# Tuning a minibinder against a Rotaria SAM domain-containing protein

The target, a SAM domain-containing protein from Rotaria (possibly one domain of it): MQSLHYNNGSIKLTRERATMVSRWESHEVARWIAGLAGIQSDISEIFLKHCINGAALEILLREDLIHMGIIKLDQQLILMQSIDLLLTLV

The starting design, a 90-residue minibinder: MSEEEELEEDLREFQRYARKHMKRMYKYLKNNGADEERFYKVFGRLAKRFLRRFEAEFPDPEASREFYEFLNRQIEHYKKRFEEEREEER

Folding the sequences together gives this model.
Amino acid sequence: MQSLHYNNGSIKLTRERATMVSRWESHEVARWIAGLAGIQSDISEIFLKHCINGAALEILLREDLIHMGIIKLDQQLILMQSIDLLLTLV
Amino acid sequence: MSEEEELEEDLREFQRYARKHMKRMYKYLKNNGADEERFYKVFGRLAKRFLRRFEAEFPDPEASREFYEFLNRQIEHYKKRFEEEREEER
Repeated sequence: MQSLHYNNGSIKLTRERATMVSRWESHEVARWIAGLAGIQSDISEIFLKHCINGAALEILLREDLIHMGIIKLDQQLILMQSIDLLLTLV
Repeated sequence: MSEEEELEEDLREFQRYARKHMKRMYKYLKNNGADEERFYKVFGRLAKRFLRRFEAEFPDPEASREFYEFLNRQIEHYKKRFEEEREEER
């Protein structure tokens, strides 16, 4: 018989983190962007310039990145994957 | 508690979390004037994130199908509500 699986905070941590991310202000999003591996250094300033806060991350589409001037595909894909992972953990 | 009962409880916990998050996302999209195309893209992406997380925690194909069907029912619910509320604004 398999014992109780370790999930003592997995779902709870996910809910708590989603609440925290959705309340991030633009400077907090930009700071998080600046820490991403493989992202060009100017991307965080682009997010800050466009006032992308944590709530906006949840609705951001790849097409929005193009309109923000982020035209390199590798940057777009890294950003969208990183945002997906951030929101999945939350 | 049996393994089946623990899995069922975990499924219900994921469903409760997903329901709450989708309700919040619906309100956010509506308040930001999202059109039908953005709604479908955002909710589709959200559902994929939830399913990916569920499958990572609980590799049980039957439970995954049940959760997937739950997510689809939520999307259809909010699609219908979205259309009704847009007509009321006119």

The site includes the target's hydrophobic A55, I59, L61, L87 and V90 and its acidic E58, E63, D64 and D84. The binder meets it with helices 1 and 2. All structures and binding outcomes here come from computation, not measurement.

Every mutation is in the binder. Each mutant is made from and compared with the running best, initially the starting design.

## Mutant 1

Problem: What do E6W in helix 1 and K41R in helix 2 do?

Solution: They are predicted to impair binding and are dropped. E6 has no stable target contact, while K41 rests on the target's L61 and forms a salt bridge with its E63. Arginine keeps the charge, yet the mutant cannot be placed reliably, leaving the cause unclear.

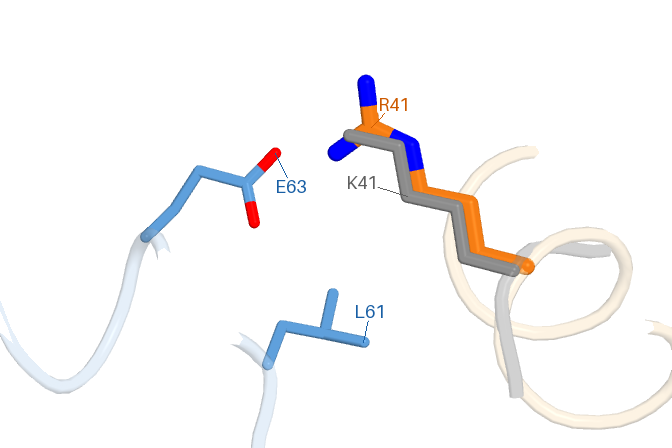
K41R overlaid on the earlier pose, with the old side chain gray, the new one orange and the target's L61 and E63 blue. Only one of the repeated predictions is pictured each time, with dashes for its possible hydrogen bonds; some don't hold up in repeat predictions, and the text doesn't count them.

## Mutant 2

Problem: How does E6K fare with R38Y, in helix 2?

Solution: The pair is expected to hurt and is discarded. R38 hydrogen-bonds to the target's I59 backbone, lies against its L61 and pairs with its D64. Tyrosine lacks the charge for that pairing, which may explain why no dependable pose emerges.

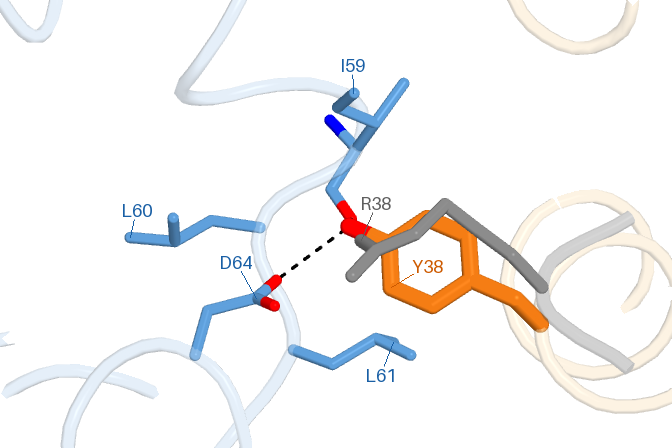
R38Y with the target's I59, L60, L61 and D64.

## Mutant 3

Problem: What follows from R38Q and R52P, both in helix 2?

Solution: Binding is predicted to be impaired, so neither stays. The arginines form salt bridges with the target's D64 and D84, respectively. Both replacements are neutral, and proline can also disrupt a helix. Either could account for the mutant's uncertain placement.

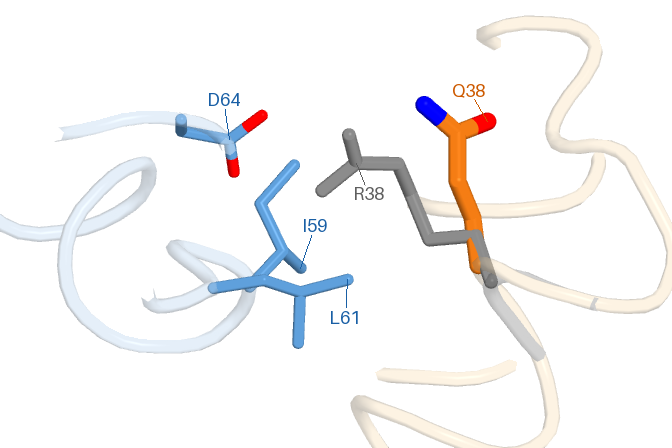
R38Q overlaid on the earlier pose, with the target's I59, L61 and D64.

## Mutant 4

Problem: What happens with V42T and R49G in helix 2?

Solution: This mutant is predicted to impair binding and is set aside. V42 touches the target's I59, while R49 lies along the target's D84, L87 and T88 and pairs with D84. Threonine makes a hydrophobic spot polar, and glycine removes a whole side chain. Both may contribute to the unresolved pose.

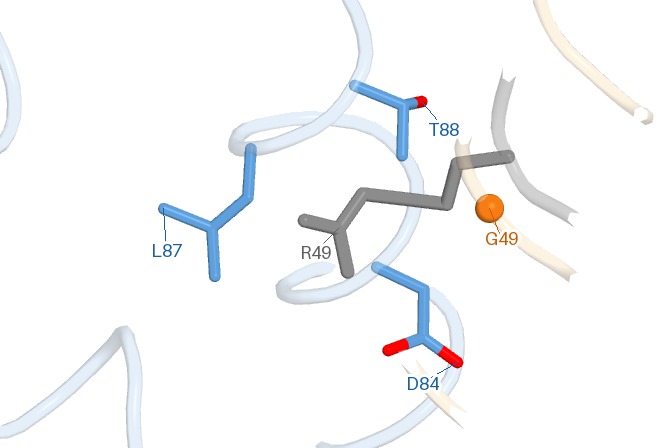
R49G with the target's D84, L87 and T88.

## Mutant 5

Problem: What does R45N, in helix 2, do alone?

Solution: Predicted binding is about the same, and R45 stays. Arginine hydrogen-bonds to the target's L60 backbone and pairs with its D84, whereas asparagine only grazes its L61. The loss may be tolerated because the binder's R49 and R52 also reach D84.

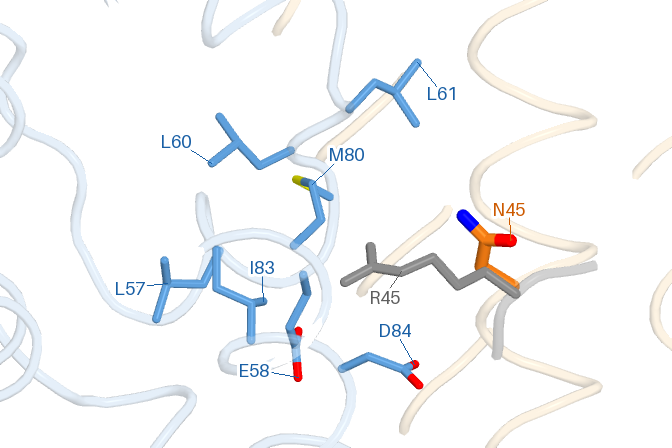
R45N with target residues including L60, L61 and D84.

## Mutant 6

Problem: How do D10H in helix 1 and F58H in a loop affect binding?

Solution: They are expected to make little difference and are not kept. D10 just brushes the target's I11, and neither the binder's F58 nor either histidine holds a target contact. The binder's R53 gains a hydrogen bond to the target's V90 backbone, without evident benefit.

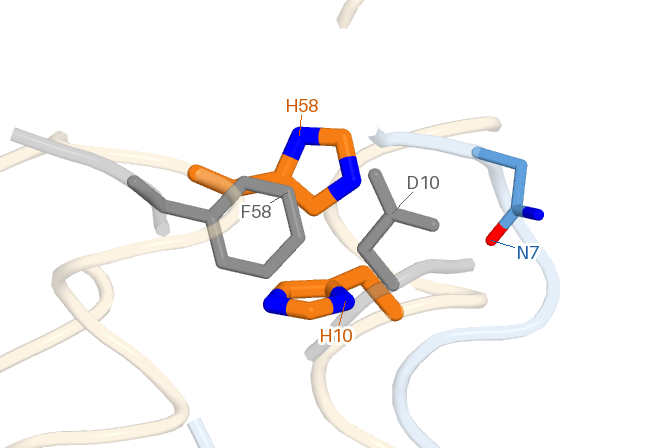
D10H and F58H, with the target's N7.

## Mutant 7

Problem: What comes of K41L and R52N?

Solution: Together they are expected to hurt, and both are dropped. Leucine could still lie against the target's L61, but neither new residue can form the old salt bridges, to the target's E63 and D84. With no trustworthy pose, their effects cannot be separated.

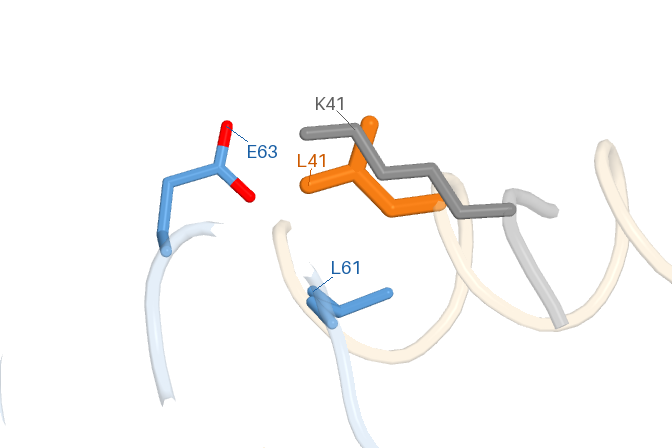
K41L with the target's L61 and E63.

## Mutant 8

Problem: How does the binder respond to R49T and R52K?

Solution: The mutations are predicted to impair binding and are rejected. Both arginines pair with the target's D84. Lysine keeps the charge at 52, but threonine has neither the charge nor the reach of R49, a possible reason the complex becomes uncertain.

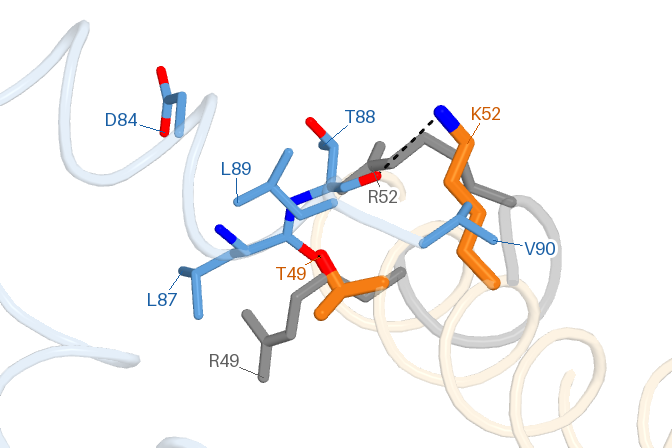
R49T and R52K with target residues including D84, L87 and T88.

## Mutant 9

Problem: What is the effect of D10A alone?

Solution: Binding is predicted to be essentially unchanged, so D10 remains. Its faint touch on the target's I11 disappears. Elsewhere, the binder's E37 nears the target's like-charged E63, and R49 stops packing against the target's D84. Position 10 appears to contribute little.

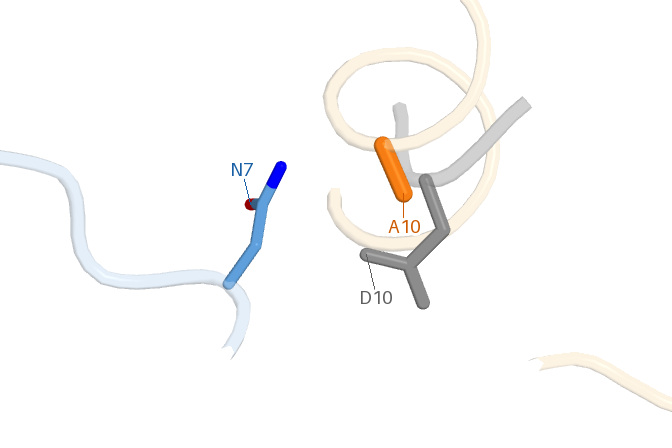
D10A with the target's N7.

## Mutant 10

Problem: What do Y17K in helix 1 and F43V in helix 2 do?

Solution: The expected effect is about neutral, and neither is adopted. Y17 leans on the target's R15 and hydrogen-bonds to its V90 backbone. Lysine keeps neither contact, suggesting both are dispensable here. Position 43 has no lasting target contact before or after.

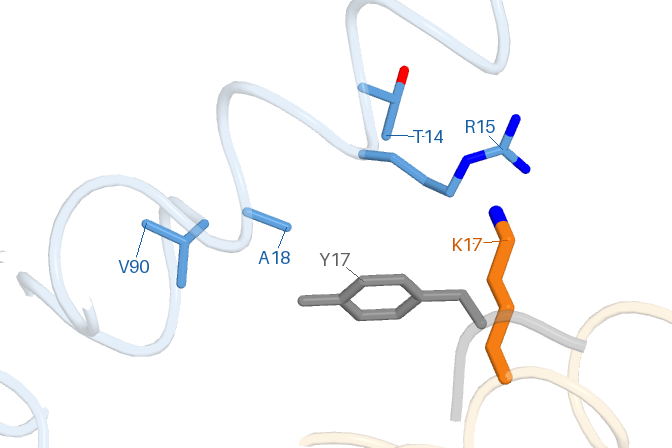
Y17K with the target's T14, R15, A18 and V90.

## Mutant 11

Problem: What happens when E6D accompanies K41R?

Solution: The combination is expected to hurt and is dropped, again without a reliable pose. E6D is a mild change away from the interface, so suspicion falls on K41R, whose larger head group may fit poorly by the target's L61 and E63. However, K41R is not tested alone.

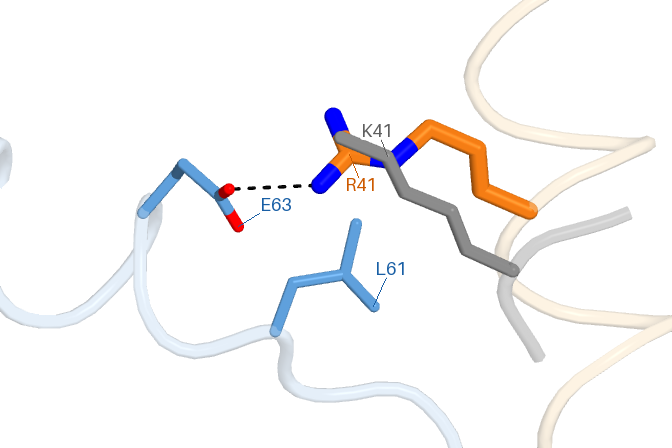
K41R with the target's L61 and E63.

## Mutant 12

Problem: What does M25V, in helix 1, do alone?

Solution: It is predicted to improve binding greatly and becomes the running best. Valine sits against the target's E58, as methionine does. Around it, the binder's Y28 gains contact with the target's A56, and R49 gains a salt bridge to E58. At the target's D84, R45 loses its salt bridge and R49 its packing. The shorter, less flexible side chain may let the helices seat better.

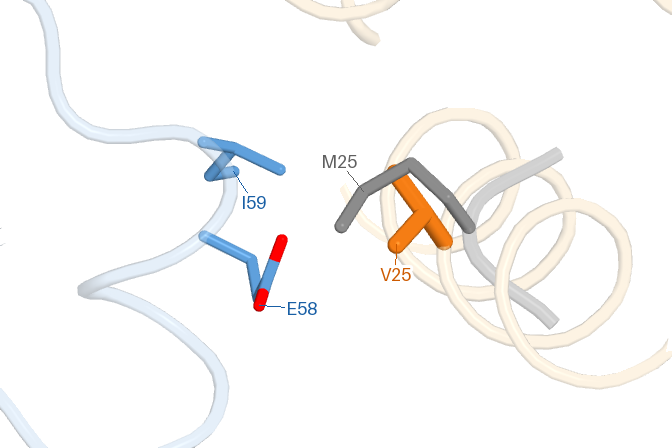
M25V with the target's E58 and I59.

## Mutant 13

Problem: How do F43V and R49Q fare?

Solution: They are predicted to impair binding severely and are discarded, with no credible pose. R49 now pairs with the target's E58 and D84 and rests on its L87 and T88. Neutral glutamine cannot form those salt bridges. R49Q is the likelier cause, since F43V is tolerated in mutant 10.

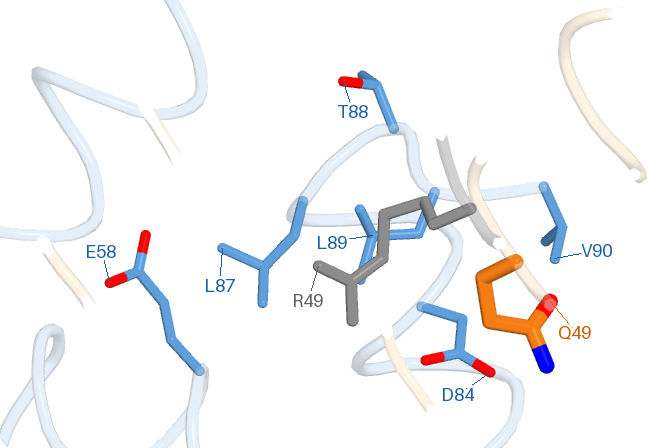
R49Q with target residues including E58, D84, L87 and T88.

## Mutant 14

Problem: What follows from K41E and F50K, both in helix 2?

Solution: The pair is expected to help, giving a new running best. E41 still rests on the target's L61 but gives up the salt bridge to its E63. K50 hydrogen-bonds to the target's V90 backbone, whereas F50 has no stable contact.

The binder's H21 also gains packing on V90, and R49 regains it on the target's D84. The target's E58 pairs with R24 instead of R49 and loses contact with V25 and R45. The new hold on V90 may outweigh the losses, but neither mutation can be credited alone.

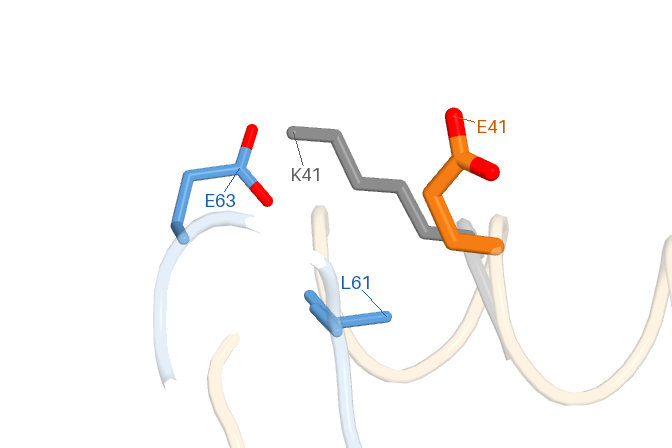
K41E with the target's L61 and E63.

## Mutant 15

Problem: What do E13A and Y28L, both in helix 1, do?

Solution: They are predicted to improve binding and join the running best. By now, position 13 has no persistent target contact as either residue. Y28 covers the target's A55, A56 and I59, while leucine keeps only A55. The pose shifts, bringing the binder's N32 onto I59. A smaller hydrophobic side chain may allow a better fit, though E13A could also contribute.

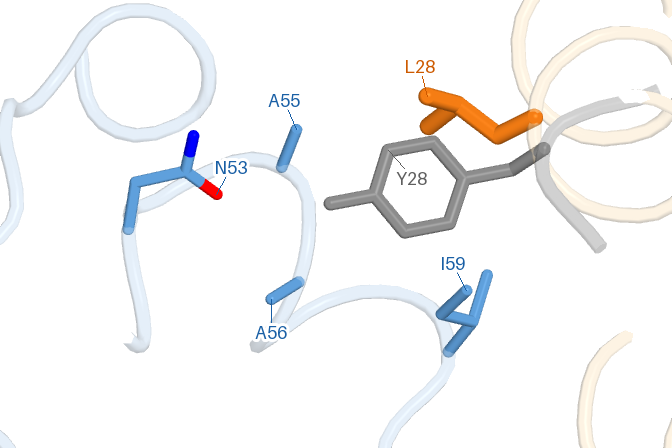
Y28L with the target's N53, A55, A56 and I59.

## Mutant 16

Problem: What comes of R24N in helix 1 with R49Q in helix 2?

Solution: These mutations are expected to hurt badly and are dropped. R24 pairs with the target's E58 and R49 with its D84. Shorter, neutral amides can form neither salt bridge, plausibly explaining why the binder finds no convincing placement.

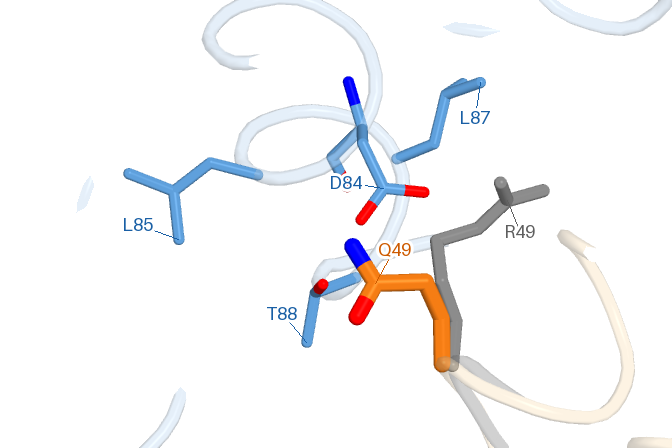
R49Q overlaid on the earlier pose, with the target's D84, L85, L87 and T88.

## Mutant 17

Problem: How do K20R and H21R, neighbors in helix 1, affect binding?

Solution: The prediction is that they impair it, and the running best stands. Position 20 holds no target contact either way. R21 keeps histidine's packing on the target's V90 and turns its hydrogen bond with the target's E58 into a salt bridge. The binder's L28 also gains contact with E58, and R45 with the target's L60 backbone. These added contacts do not explain the setback.

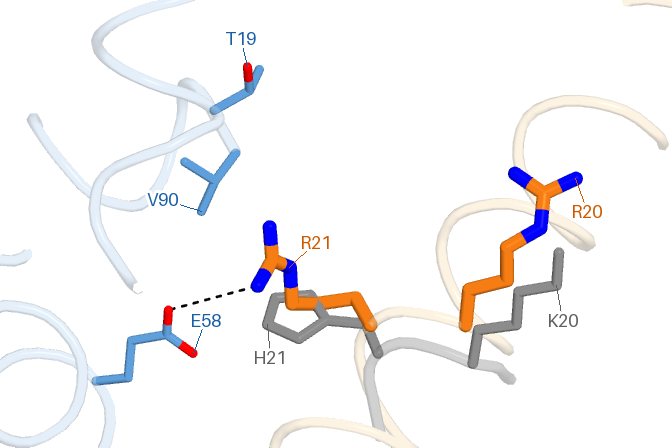
K20R and H21R with the target's T19, E58 and V90.

## The final design

The overall best is mutant 15, carrying E13A, M25V, Y28L, K41E and F50K: MSEEEELEEDLRAFQRYARKHMKRVYKLLKNNGADEERFYEVFGRLAKRKLRRFEAEFPDPEASREFYEFLNRQIEHYKKRFEEEREEER

It is predicted to bind far better than the starting design, with a confidently modelled interface.

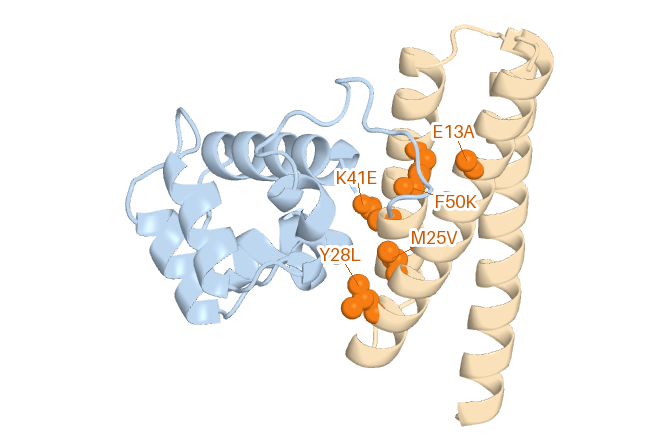
The final complex, with the target pale blue, the binder pale orange and side chains that differ from the start as orange spheres.

## What this target wants from a binder

The predictions favor positive side chains facing the target's acids: binder R24 at E58, R38 at D64, and R49 and R52 at D84. Every mutant replacing one of these arginines is predicted to bind worse, although each carries a second mutation. The case is strongest for R49, whose long chain also lies on the target's L87 and T88.

They also favor modest hydrophobic side chains, with binder L28 on the target's A55, and L29 and V42, alongside polar N32, on its I59. Valine in place of methionine at 25 is the one isolated predicted gain. The target's V90 is held by the binder's Y17 and H21 through packing, and by K50 through a backbone hydrogen bond. Binder position 41 rests on the target's L61 and need not be positive, at least alongside K50.

The predictions argue against neutralizing those four arginines, putting glycine or proline in helix 2, or assuming that any added salt bridge helps. Mutants with R41, or with R20 and R21 together, are expected to hurt, while the changes tried at 10, 17 and 45 appear tolerated in the starting design.